The target is a bacterial histone acetyltransferase Rv0428c-like SH3 domain-containing protein, possibly a single domain of it: MPPRQNAVAPGDVGKRVSFQYELPNGYVGEAVGILEAWDEPANTYLVRNRDGELVRVPALGVRYGKVIGR

The starting design is a minibinder of 82 residues: SVITVPAPKSPRDARRFYNALRRHHLAFERMKGGYVNIILDDDAELAAAKRVVAEALRRGLIPSATLFDSEAEADAFIRRQQ

Co-folded model of the target and the binder:
Amino acid sequence: MPPRQNAVAPGDVGKRVSFQYELPNGYVGEAVGILEAWDEPANTYLVRNRDGELVRVPALGVRYGKVIGR
Amino acid sequence: SVITVPAPKSPRDARRFYNALRRHHLAFERMKGGYVNIILDDDAELAAAKRVVAEALRRGLIPSATLFDSEAEADAFIRRQQ
Repeated sequence: MPPRQNAVAPGDVGKRVSFQYELPNGYVGEAVGILEAWDEPANTYLVRNRDGELVRVPALGVRYGKVIGR
Repeated sequence: SVITVPAPKSPRDARRFYNALRRHHLAFERMKGGYVNIILDDDAELAAAKRVVAEALRRGLIPSATLFDSEAEADAFIRRQQ
């Protein structure tokens, strides 16, 4: 497994991002879309995907994160 | 750049393919009609994606792969397959 690498910061709200992150069931999930918000109390990224769903990505579970097109 | 592939038919083959994409830190989206778009920002990502896709083709996980310069072109291709 490569080391955890998250290049996305809360200041990247509005940018297109890609996350690979730990799910509660132990599997790894993907979230690709616009970083719509940073939920500071929950330490969580909110990503709006192409289907219009708002995906919650806890920062502590991020294995890989990048800003797409940067 | 985008590489568009038909998703693997079986859940086992899909898991193998998606894990390979994740291991190389490649962003991908599941599209309508059973396609996957692999989103590529630079030459290093393109080279990695070509390696993953070539191996997946060799193993029979995917039947084909097409490289597009843009997501708009990939989306148009996918619509034509509907």

The site spans several target strands and their neighbouring loops. It presents basic side chains (Arg16, Arg50, Lys66), the acidic Glu30, and packing surfaces at Pro2, Val28, Val32, Tyr64 and Ile68. Each mutant is compared with the reference, the best design up to that point. All structures and effects described here are computed, and none has been confirmed by experiment.

## Mutant H25R

The substitution H25R, in a binder loop, is expected to enhance affinity. His25 rests against target Pro2 and Tyr64. Arginine keeps the Tyr64 contact and exchanges the Pro2 contact for a hydrogen bond to the backbone of target Pro3, probably because its long side chain can bring a donor to the carbonyl. This mutant becomes the reference.

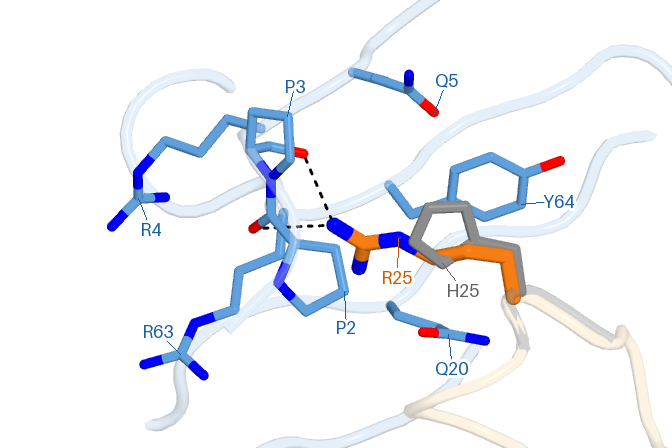
H25R near target Pro2, Pro3 and Tyr64, with the old side chain in gray, the new one in orange and target residues in blue. Dashes in these pictures mark polar contacts in a single prediction; some don't hold up in repeat predictions, and the text doesn't count them.

## Mutant M31E

M31E, in the binder's second strand, is predicted to be deleterious. Met31 lies against target Arg50, and glutamate preserves that contact while adding a salt bridge. The ion pair may not repay the cost of stripping water from a carboxylate. Methionine stays.

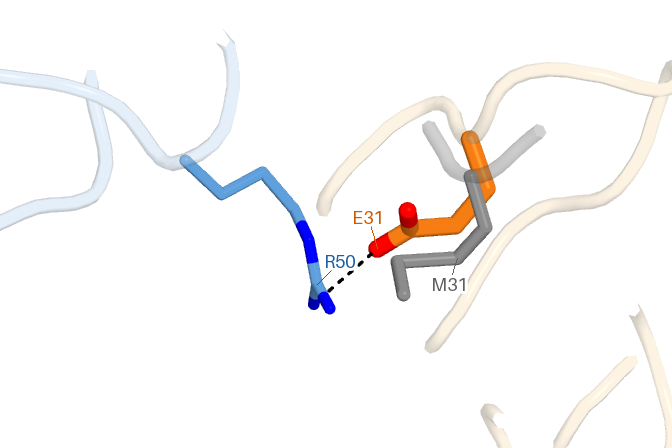
M31E beside target Arg50.

## Mutant R25F

With R25F, predicted affinity is much lower. Phenylalanine meets target Pro2 and Tyr64, as histidine does, but its ring cannot donate the hydrogen bond to target Pro3. Aromatic packing appears to be a poor replacement for that bond.

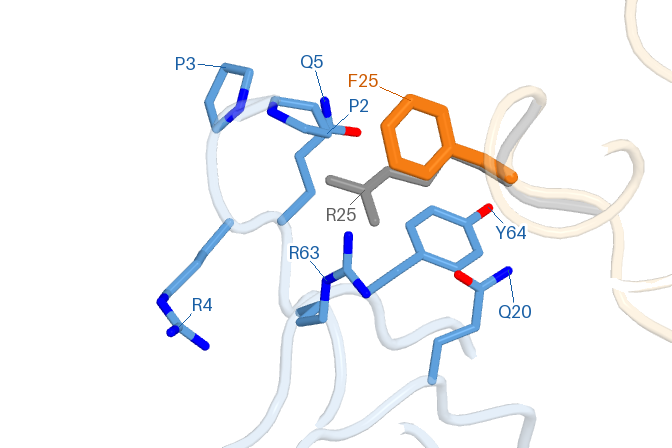
R25F among target Pro2, Pro3 and Tyr64.

## Mutant M31D

M31D is expected to reduce affinity. Aspartate forms a salt bridge with target Arg50 but gives up methionine's packing against it. Taken with the glutamate mutant, this suggests that the position benefits more from nonpolar contact than from a complementary charge.

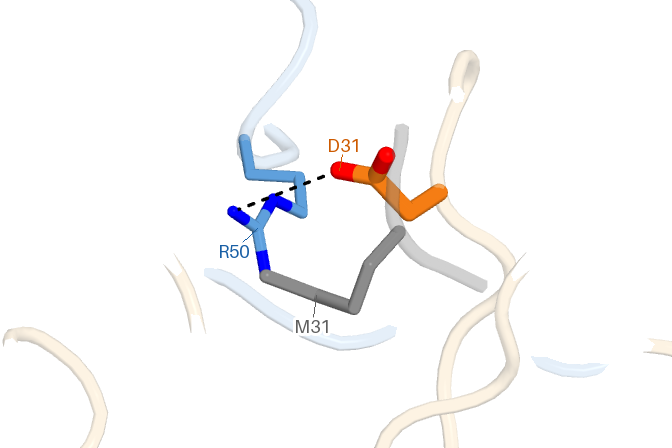
M31D next to target Arg50.

## Mutant R25A

Truncating the loop arginine, R25A, is predicted to be strongly deleterious. Alanine still touches target Tyr64 and makes a backbone hydrogen bond to it, but the bond to target Pro3 disappears. Contact with the tyrosine alone seems insufficient.

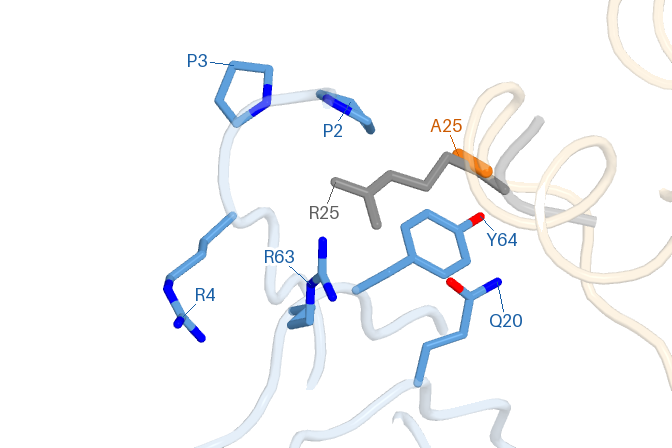
R25A with target Pro3 and Tyr64.

## Mutant R25N

For R25N, predicted affinity is lower. Asparagine contacts target Pro2 and Tyr64, hydrogen bonds to target Gln5, and makes a backbone hydrogen bond to Tyr64. These polar contacts may soften the loss, but they apparently do not replace arginine's bond to target Pro3.

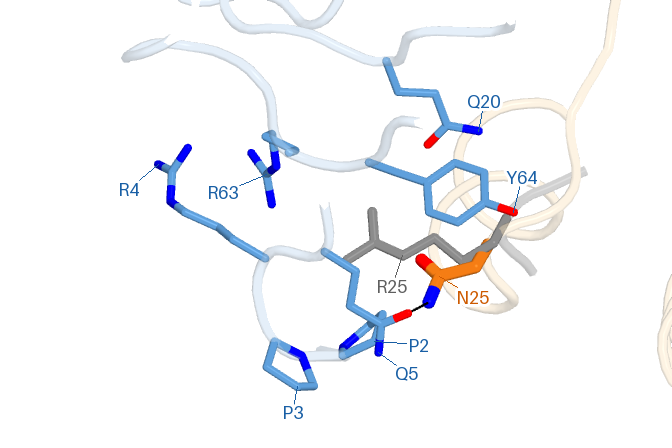
R25N amid target Pro2, Pro3, Gln5 and Tyr64.

## Mutant R25K

R25K, which retains the positive charge, is expected to reduce affinity. Lysine lies along target Gln5 and Tyr64 without bonding to Pro3. Arginine's advantage therefore seems to involve the reach and geometry of its guanidinium group, beyond charge alone.

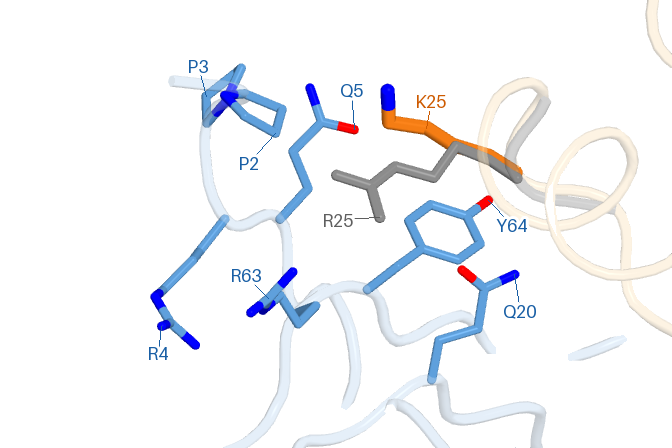
R25K near target Pro3, Gln5 and Tyr64.

## Mutant E71Y

E71Y, in the binder's third helix, is predicted to be highly deleterious. In the reference, Glu71 forms salt bridges with target Arg16 and Arg50, which a neutral tyrosine cannot reproduce. Their loss is a likely cause, although the mutant is modelled too uncertainly for new contacts to be assigned.

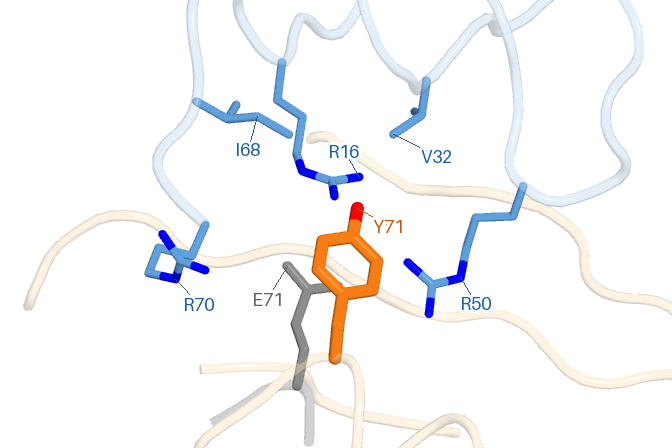
E71Y with target Arg16, Val32 and Arg50.

## Mutant R25I

The substitution R25I is expected to reduce affinity sharply. Isoleucine sits against target Pro2 and Tyr64, and binder Lys32 gains a contact with target Asp51. As with phenylalanine, added packing does not seem to offset the missing hydrogen bond to target Pro3. The reference keeps Arg25.

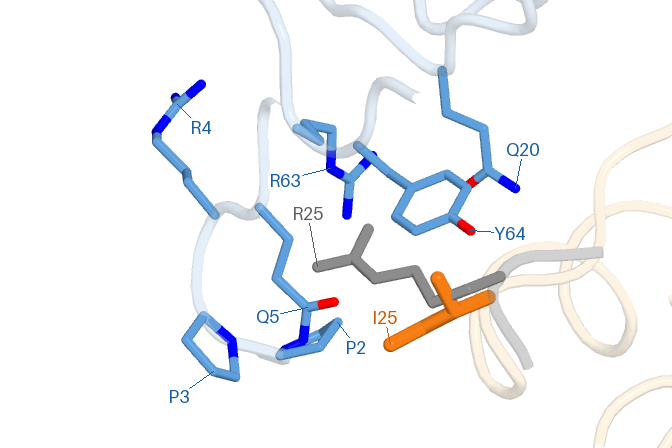
R25I beside target Pro2, Pro3 and Tyr64.

## Mutant E45K

With E45K, a charge reversal in the binder's second helix, predicted affinity is far lower. Glu45 pairs with target Lys66, whereas lysine only grazes that residue and target Tyr64. Binder Asp41 also loses its contact with target Ile68 and its hydrogen bond to the Gly69 backbone. Replacing a salt bridge with like charges plausibly loosens this whole patch.

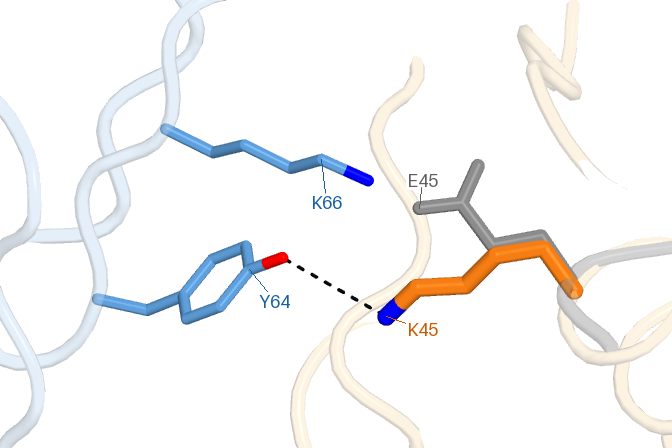
E45K near target Tyr64 and Lys66.

## Mutant M31L

M31L is predicted to be beneficial. Like methionine, leucine leans on target Arg50, whose methylene groups offer a nonpolar surface. Elsewhere, binder Lys32 now meets target Asp51, and binder Ile39 meets target Val32. The less flexible leucine may seat the strand more snugly. It joins Arg25 in the new reference.

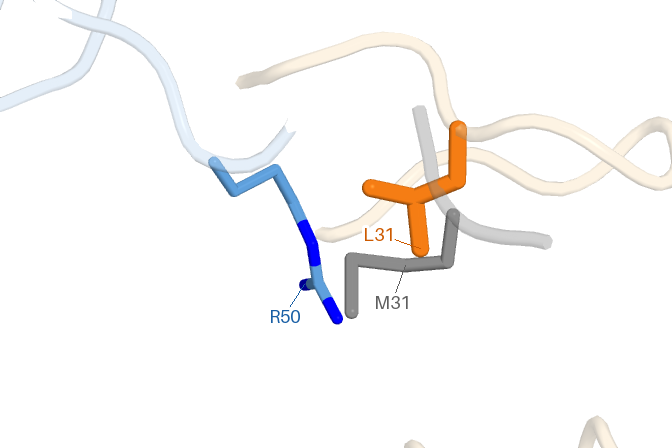
M31L alongside target Arg50.

## Mutant L26P

The binder loop substitution L26P is expected to reduce affinity greatly. Leu26 makes a backbone hydrogen bond to target Gln20, while proline hardly reaches that residue, and binder Ile39 parts from target Val32. Proline lacks an amide hydrogen and restricts the main chain, and either property could break the bond.

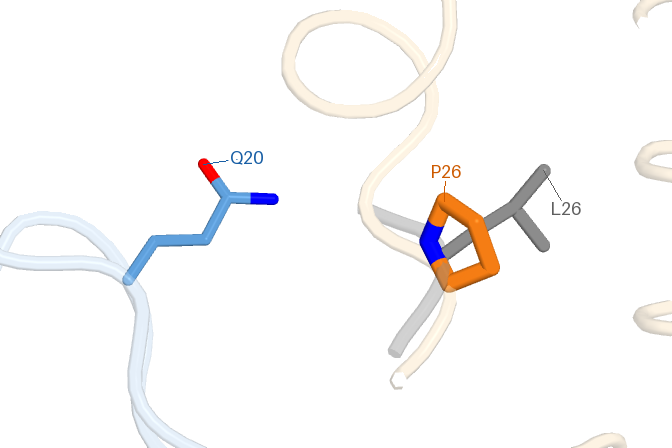
L26P next to target Gln20.

## Mutant K9S

K9S is predicted to be neutral. Neither lysine nor serine makes a persistent contact with the target from this binder loop, consistent with a position outside the interface. The substitution is not carried forward.

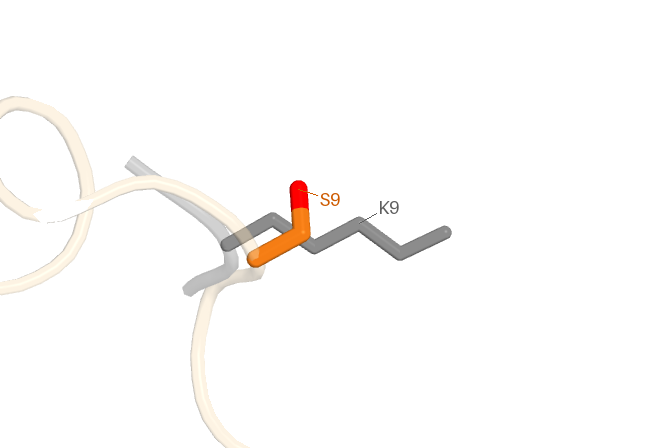
K9S, with no target residue near enough to be shown.

## Mutant E71K

For E71K, predicted affinity is much lower. The substitution removes the carboxylate that pairs with target Arg16 and introduces a positive charge. Lysine has no reliably modelled placement, so repulsion remains a conjecture, but the similar result with tyrosine points to a need for the acid.

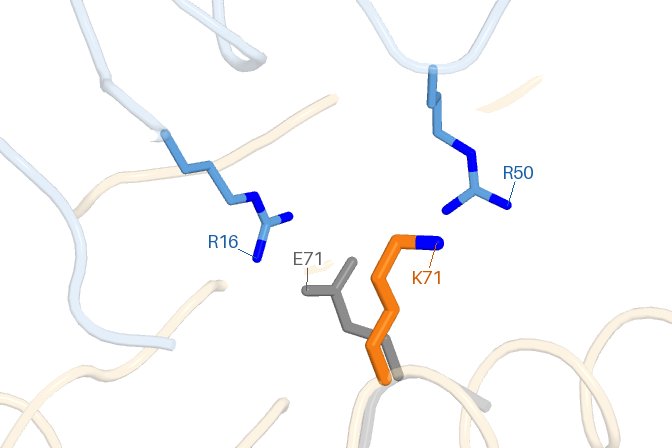
E71K with target Arg16 and Arg50.

## Mutant A27V

A27V, in the loop preceding the binder's second strand, is expected to enhance affinity substantially. Alanine only brushes target Ser18 and Gln20, whereas valine settles against Ser18. Its extra methyl groups probably fill space that alanine leaves empty. Although binder Ile39 loses contact with target Val32, this mutant becomes the reference.

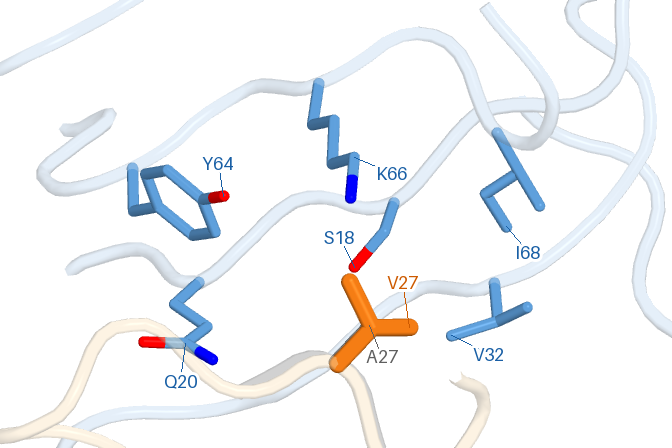
A27V near target Ser18, Gln20 and Val32.

## Mutant R22L

R22L, in the binder's first helix, is predicted to be deleterious. Leucine preserves the packing against target Gln20 and Val28 but forfeits the salt bridge to target Glu30 and the hydrogen bond to the Val28 backbone. Binder Arg25 gains a hydrogen bond to target Gln5, apparently too little to compensate. Arg22 is retained.

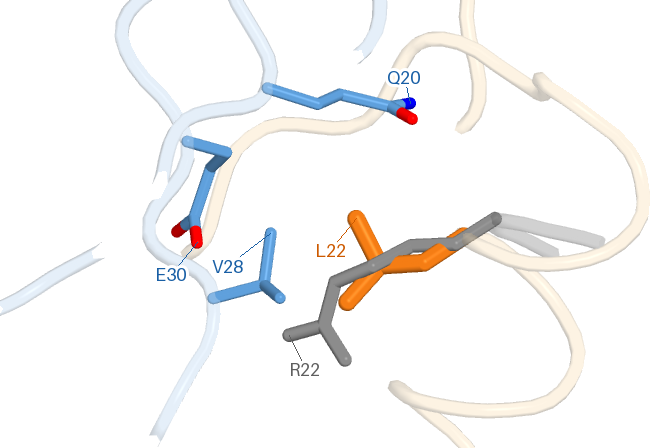
R22L among target Gln20, Val28 and Glu30.

## The resulting design

The best design overall carries H25R, A27V and M31L. Its interface is modelled with confidence, and its predicted affinity is much higher than that of the starting design.

Its sequence is: SVITVPAPKSPRDARRFYNALRRHRLVFERLKGGYVNIILDDDAELAAAKRVVAEALRRGLIPSATLFDSEAEADAFIRRQQ

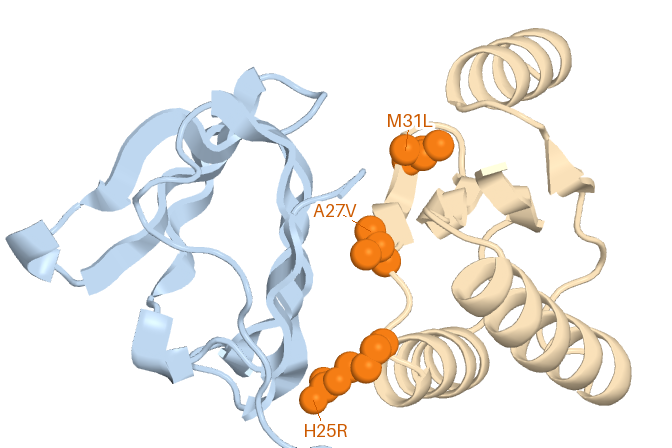
The whole final complex, with the target in pale blue, the binder in pale orange and the side chains that differ from the start as orange spheres.

## What the target asks of a binder

The predictions favor acids at binder positions 45 and 71, facing target Lys66 and Arg16 respectively. They favor arginine at position 22, to engage target Glu30 and the Val28 backbone, and at position 25, to reach the target Pro3 backbone while resting on Tyr64. Branched nonpolar side chains suit position 27 (valine, against target Ser18) and position 31 (leucine, against target Arg50).

The final model contains further salt bridges that no substitution tests: binder Glu29 with target Arg16 and Arg50, binder Arg30 with target Glu30, binder Asp41 with target Lys66, and binder Asp75 with target Arg50.

On the binder, the predictions disfavor reversing the charge at position 45, removing the acid at 71, replacing Arg22 or Arg25, and placing proline at 26, where the main chain bonds to target Gln20. They also disfavor an acid at position 31, where nonpolar packing is expected to serve better than an additional salt bridge.